The binder covers a patch of beta strands and neighbouring loops on the Rieske iron-sulfur subunit of an actinomycete cytochrome bc1 complex. This surface mixes charged side chains, nonpolar side chains and exposed backbone.

The target sequence, which may be a single domain of the subunit: MGLGLLAACSTGGDGGPRATPGGPLVALADVPVGGSVAVTTAAGDRIVVAQPTAGRVVAFSAICTHMRCTVAPDGELLRCPCHGSVFEAATGAVVDGPATEPLRAHPVRVEGDGVVEAST

The starting binder, a nanobody (VHH): DVQLQESGGGLVQAGGSLRLSCAASGSISSLRLMGWWRQAPGKEREFVARIFSDGDILLADSVKGRFTISIDSAENTLALQMNRLKPEDTAVYYCFAYRGQKYWGQGTQVTVSS

In silico complex, binder last:
């Protein structure tokens, strides 16, 4: 199972591939329009990067607000594997419980053909 | 825009059964998920059951083993079969759906007498 694990993102519910320090979080072209992708920042933060409309990106902590499991992208939704909480990828808002609080925003912006972390 | 209409509520004795239905405008198969929430007097609305379009089901711990959620494609309805009802199940039951945004029905009253 050598490099095949890298292509499968070793961690279904463990977040996405880790970004290189100084590099982008993910290529803009790799973020589905109307959806999201999982990314781990260089600092180790598990996040999801969404592209609600072409060229517009937002990101949120992937840590479910119920019991801190890592949510996974599912089209326009994010699904927590532990207790089934559902969030909107575009807003971090709760769609269905048991979570009651939205996901924490993680500021990002487009820079060139990539998505980078933004200063607040 | 999705319109949801609940039916099947009423008064039932403890230990009894009731079946709620929720009709949706347009095809129910186009919804990402549907479910049921309930609100007892003086309490916050609470999750009861949910079903995803792929068939994935979640029930609240308080109703597991007693309630069953299902979709009837032929009738274009969501159903909640409620068995072994308890007085604490007394609430207004709301049908819920999601497609790009959340949609709620108007609610149907379920009253369980002791």
């Amino acid at each position: 199972m050598g490099l095949g694990l890298l292509a499968a993102c070793s961690t279904g519910g463990d977040g996405g591939p880790r970004a290189t320090p100084g590099g982008p979080l993910v290529a803009l072209a790799d973020v589905p329009v109307g959806g999201s992708v999982a990314v781990t920042t260089a600092a180790g933060d598990r996040i999801v990067v969404a592209q609600p409309t072409a060229g517009r990106v937002v990101a949120f902590s992937a840590i479910c607000t119920h019991m801190r499991c890592t949510v996974a992208p599912d089209g326009e939704l994010l699904r927590c594997p532990c207790h089934g909480s559902v969030f909107e990828a575009a807003t971090g808002a709760v769609v269905d419980g048991p979570a009651t609080e939205p996901l924490r925003a993680h500021p990002v912006r487009v820079e060139g053909d990539g998505v980078v972390e933004a200063s607040t | 825009d999705v319109q949801l209409q609940e039916s099947g509520g009423g008064l039932v004795q403890a230990g009894g059964s009731l079946r709620l239905s929720c009709a949706a405008s347009g095809s129910i198969s186009s919804l990402r998920l549907m479910g049921w929430w309930r609100q007892a007097p003086g309490k916050e609305r609470e999750f009861v059951a949910r079903i995803f379009s792929d068939g994935d089901i979640l029930l609240a711990d308080s109703v597991k083993g007693r309630f069953t959620i299902s979709i009837d494609s032929a009738e274009n309805t969501l159903a909640l079969q409620m068995n072994r009802l308890k007085p604490e199940d007394t609430a207004v039951y709301y049908c819920f759906a999601y497609r790009g945004q959340k949609y709620w029905g108007q609610g149907t009253q379920v009253t369980v007498s002791s």

Every structure and outcome here is computed by a structure prediction model rather than measured, so real binding may differ. Residues are numbered sequentially along each chain, not by an antibody scheme. Each design makes one substitution in the running best, initially the starting nanobody.

Q: F52, in the binder's CDR2, rests against target R79 and V86. What does F52->M do?

A: The design ranks better and becomes the running best. M52 touches the same target residues, while binder W37 loses its hydrogen bond to target D96. These contacts do not explain the gain, though flexible methionine may fit the space more comfortably than a rigid ring.

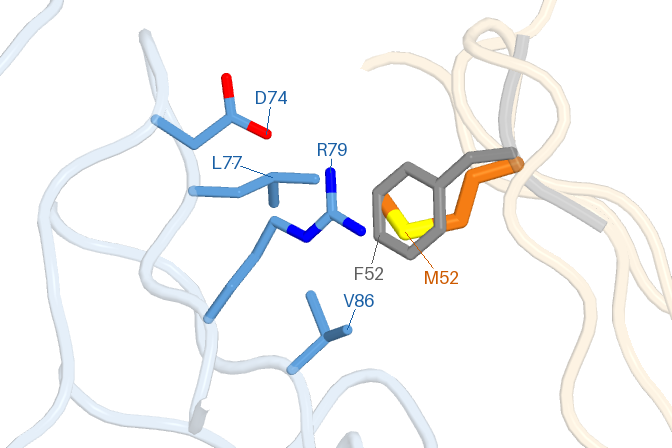
F52->M near target R79 and V86, with the old side chain gray, the new one orange and target residues blue. Each close-up shows one of several predicted models, with close polar atoms joined by dashes; the description keeps to bonds found in a majority of the models.

Q: Binder R50, also in CDR2, lies against target D96, forms a salt bridge with it and hydrogen-bonds to the backbone of target G84. How does R50->Y fare?

A: It ranks far worse, and the binder can no longer be placed reliably. Neutral tyrosine cannot form the salt bridge, which probably leaves D96 without an important partner.

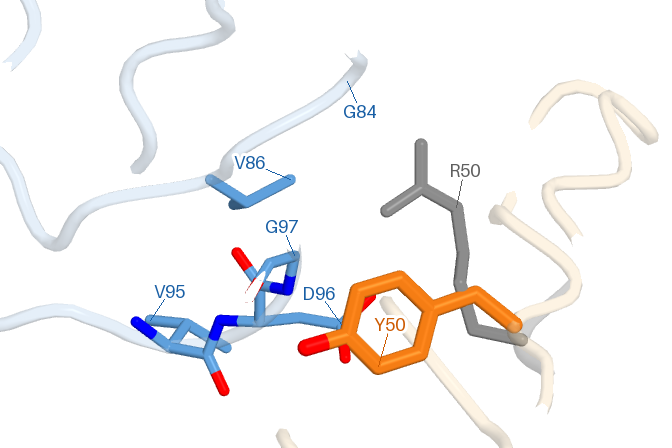
R50->Y laid onto the earlier design's pose, near target G84, D96 and G97.

Q: In the binder's CDR3, Y98 touches target L77, E88 and V95 and hydrogen-bonds to E88. What follows from Y98->L?

A: The substitution is expected to hurt greatly. No dependable binding arrangement emerges. Leucine is hydrophobic but lacks tyrosine's reach and hydroxyl, either of which could matter.

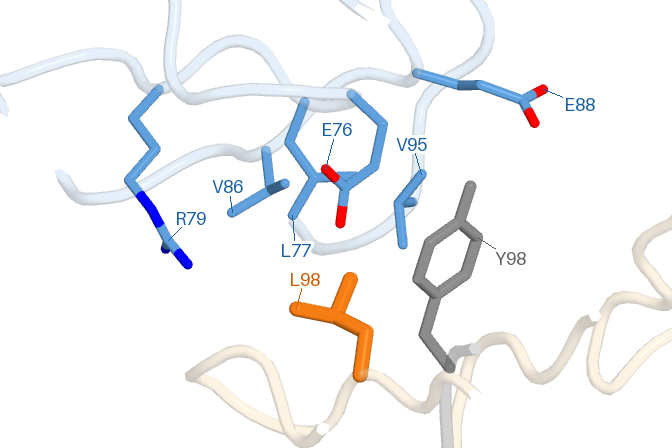
Y98->L with target L77, E88 and V95.

Q: Binder D54, in CDR2, forms a salt bridge with target R79. Where does D54->T rank?

A: It ranks worse than the running best. T54 makes no consistent contact with the target, so the lost charge pairing is the likely cost.

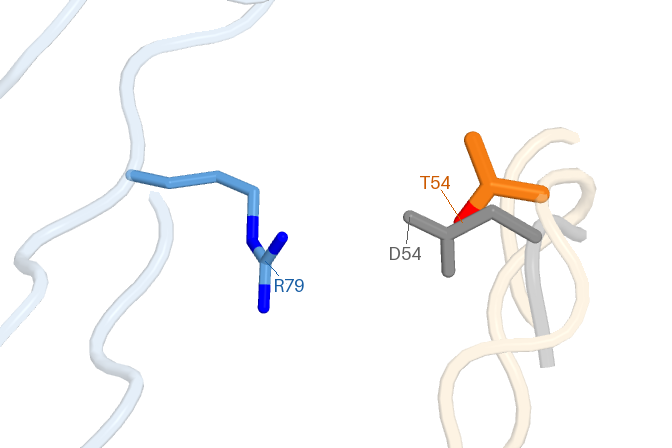
D54->T beside target R79.

Q: Y98->N puts a small polar side chain where the binder's ring meets target L77, E88 and V95. What is the effect?

A: This design ranks far worse, with its position on the target uncertain. Asparagine can donate hydrogen bonds, but it is probably too short to reach E88 and too polar to cover the nonpolar pair.

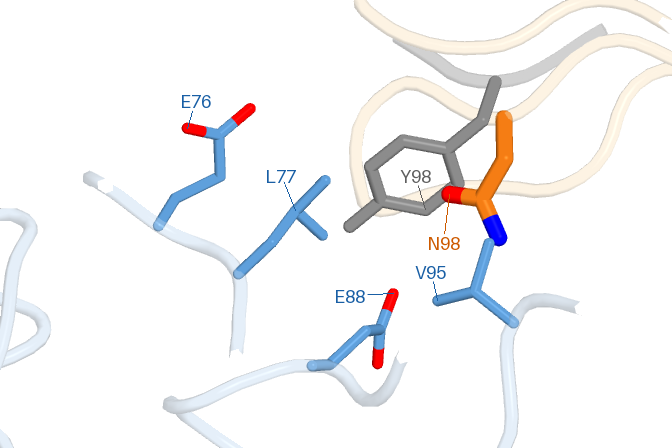
Y98->N overlaid on the earlier design's pose, with target L77, E88 and V95.

Q: Binder K102, in CDR3, hydrogen-bonds to the backbone of target V94 and lies along V95. What happens with K102->S?

A: It is expected to hurt. S102 only grazes target L77, the binder shifts, and binder F47 and R50 stop packing against target D96. Lysine's long reach may help hold the whole nanobody in position.

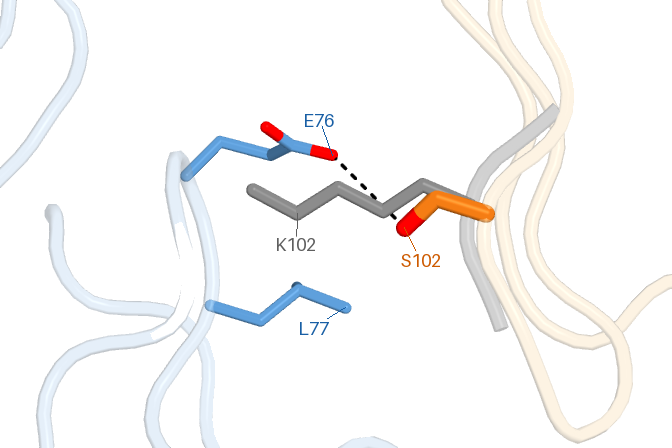
K102->S near target E76 and L77, with the old binder laid onto the new pose.

Q: Binder Y98 hydrogen-bonds to the target's acidic E88, beside L77 and V95. How does the positively charged substitution Y98->R compare?

A: It ranks far worse, and the prediction settles on no trustworthy complex. Arginine could in principle pair with glutamate, but it may be a poor replacement for an aromatic ring against leucine and valine.

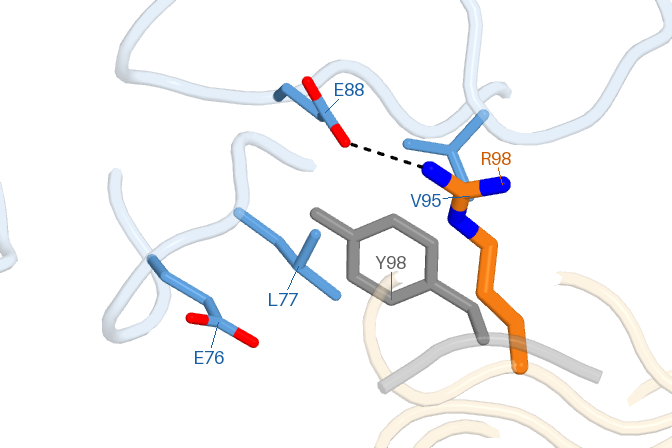
Y98->R among target E76, L77, E88 and V95.

Q: L58, in the binder's CDR2, touches target G84. What comes of L58->F?

A: The substitution is expected to help, and the running best now carries both M52 and F58. The ring keeps the G84 contact and adds target H83. Elsewhere, binder L33 meets target V86, binder F47 meets target G97, and binder W37 regains its hydrogen bond to target D96. Glycine leaves room for a flat ring against the backbone, which may seat the binder more snugly.

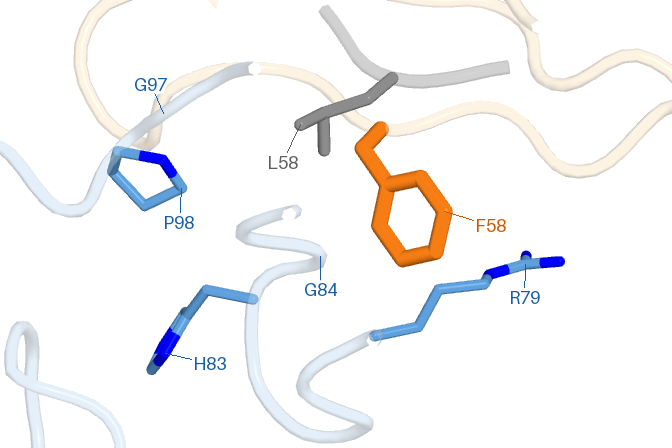
L58->F next to target H83 and G84.

Q: With F58 in place, binder Y98 sits against target L77 and V95 and still hydrogen-bonds to E88. What does Y98->L do in this setting?

A: Once again it ranks far worse and yields no reliable placement. The added contacts around CDR2 apparently cannot make up for losing tyrosine.

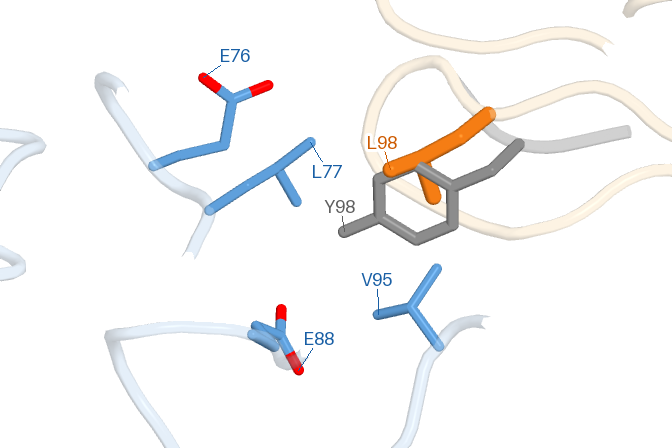
Y98->L alongside target E76, L77, E88 and V95.

Q: K102->N replaces the binder lysine that touches target V95 and bonds to the V94 backbone. How does the amide fare?

A: The design ranks far worse. N102 hydrogen-bonds to the backbone of V95 instead, and binder F96 loses its contact with V95. A backbone bond alone seems insufficient, perhaps because lysine's length or charge also matters.

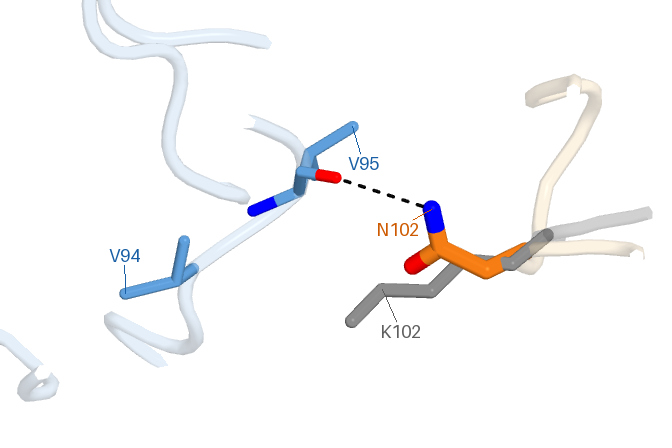
K102->N with target V94 and V95.

Q: Binder D54 pairs with target R79. What is expected of D54->G?

A: It is expected to hurt badly. Like threonine, glycine keeps no lasting contact with the target. It removes the salt bridge and may also loosen the CDR2 loop, although the two substitutions start from different designs.

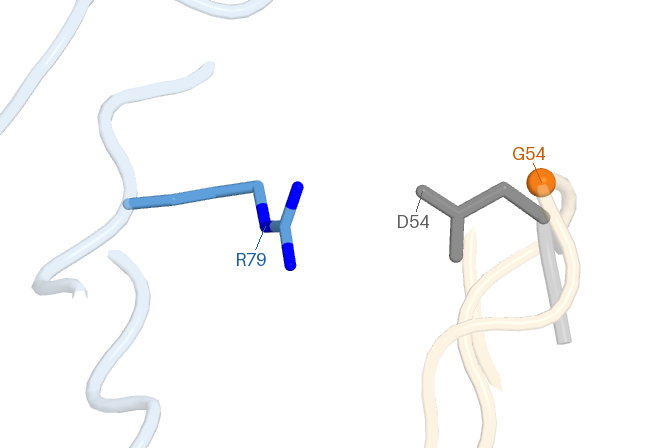
D54->G near target R79.

Q: R32, in the binder's CDR1, forms salt bridges with target D74 and E76, hydrogen-bonds to the D74 backbone and touches L77. Where does R32->K rank?

A: It ranks worse. K32 keeps the D74 salt bridge and the L77 contact, but loses the E76 bridge and the backbone bond. The charge is unchanged, so arginine's advantage probably lies in a broad tip that engages several partners at once.

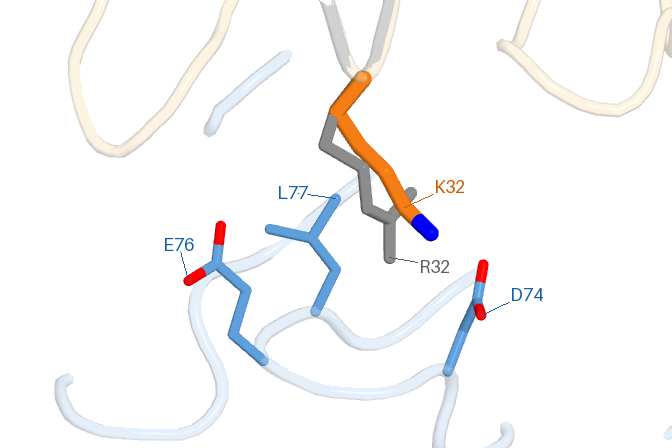
R32->K beside target D74, E76 and L77.

Q: Binder M52 lies against target R79 and V86. What happens when M52->F restores the original residue alongside F58?

A: The result ranks far worse. F52 touches the same residues, and binder F58 gains contacts with target P81 and C82. However, binder F47 parts from target D96, binder F96 parts from target V95, and binder Y98 loses its hydrogen bond to target E88. The rigid ring may be accommodated at the expense of other parts of the interface.

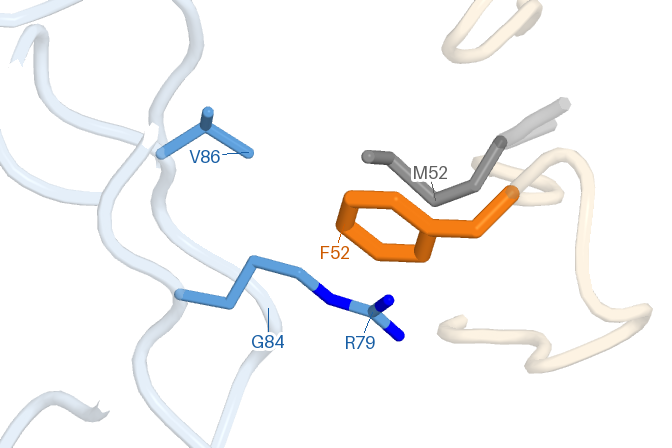
M52->F with target R79, G84 and V86.

Q: Binder Y98 presents its ring to target L77 and V95 and its hydroxyl to E88. What is the effect of Y98->F?

A: It is expected to hurt severely. F98 still touches L77 and V95, but the E88 hydrogen bond is gone. Because only the hydroxyl is removed, this is the clearest sign that the bond matters.

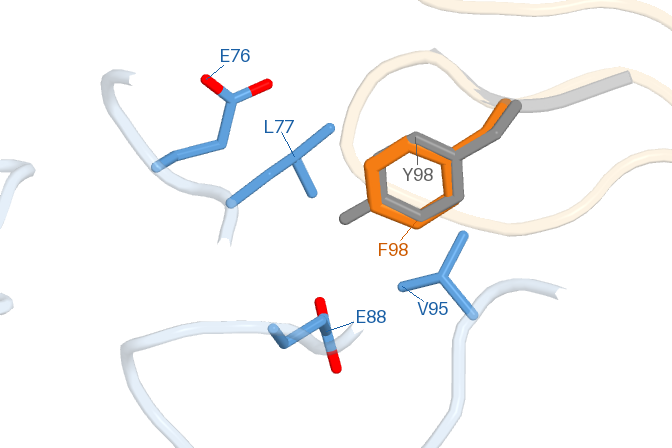
Y98->F near target L77, E88 and V95.

Q: K102->Y brings an aromatic side chain to the binder position that contacts target V95 and the V94 backbone. How does it compare?

A: This one ranks far worse, leaving no credible arrangement from which to read contacts. A bulky neutral ring may be unable to follow lysine's slender path to the backbone.

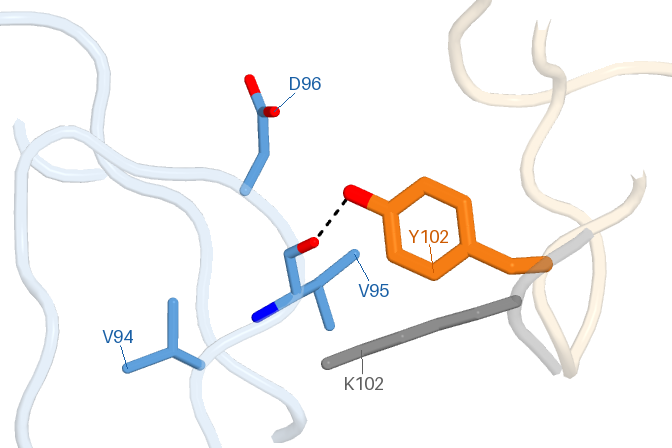
K102->Y next to target V94, V95 and D96.

Q: M52->I puts a branched side chain where the binder's methionine touches target R79 and V86. What results?

A: The design ranks far worse. I52 keeps the R79 contact but loses V86, probably because isoleucine is shorter and branches near the backbone. Together with the phenylalanine designs, this suggests that the position needs both reach and flexibility.

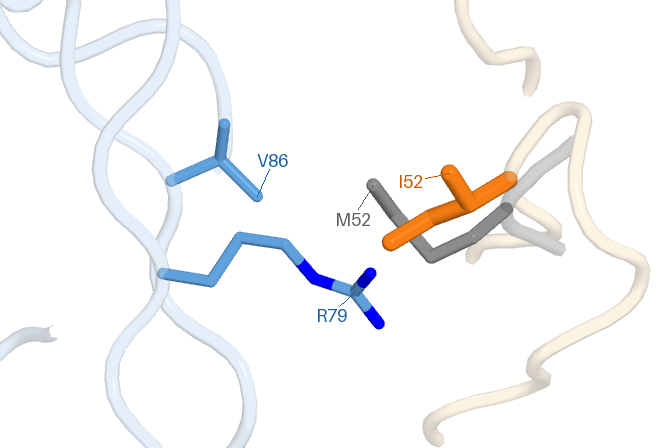
M52->I beside target R79 and V86.

The best design overall carries F52->M and L58->F. It ranks far better than the starting nanobody, and its interface is predicted with moderate confidence.

Its sequence: DVQLQESGGGLVQAGGSLRLSCAASGSISSLRLMGWWRQAPGKEREFVARIMSDGDIFLADSVKGRFTISIDSAENTLALQMNRLKPEDTAVYYCFAYRGQKYWGQGTQVTVSS

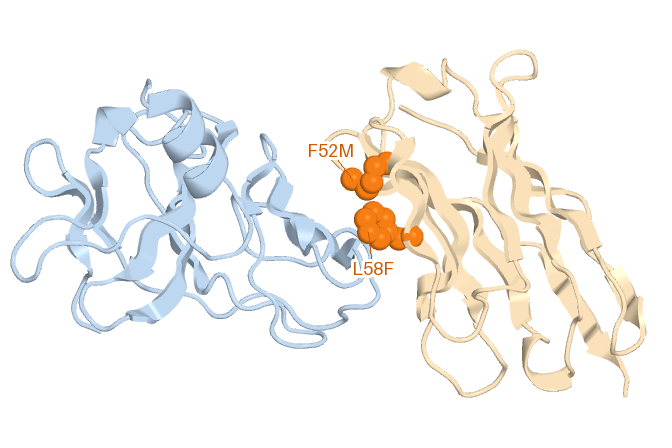
The whole final complex, with the target pale blue, the binder pale orange and the side chains from F52->M and L58->F as orange spheres.

Against this target, the predictions favor a long, flexible, nonpolar side chain at binder position 52, against target R79 and V86, and an aromatic ring at 58, over target H83 and G84. They also favor matched charges: binder R32 with target D74 and E76, binder R50 with target D96, and binder D54 with target R79. In CDR3 they favor tyrosine at 98, its ring on target L77 and V95 and its hydroxyl on E88, and lysine at 102, reaching the target's V94 backbone. Binder L33, W37, F47, D56 and F96 also line the interface, but their preferences are untested.

The predictions disfavor neutral replacements at binder positions 50, 54 and 102, and a rigid or branched side chain at 52. Even conservative substitutions, such as lysine at 32 or phenylalanine at 98, are expected to hurt when they give up a specific polar contact.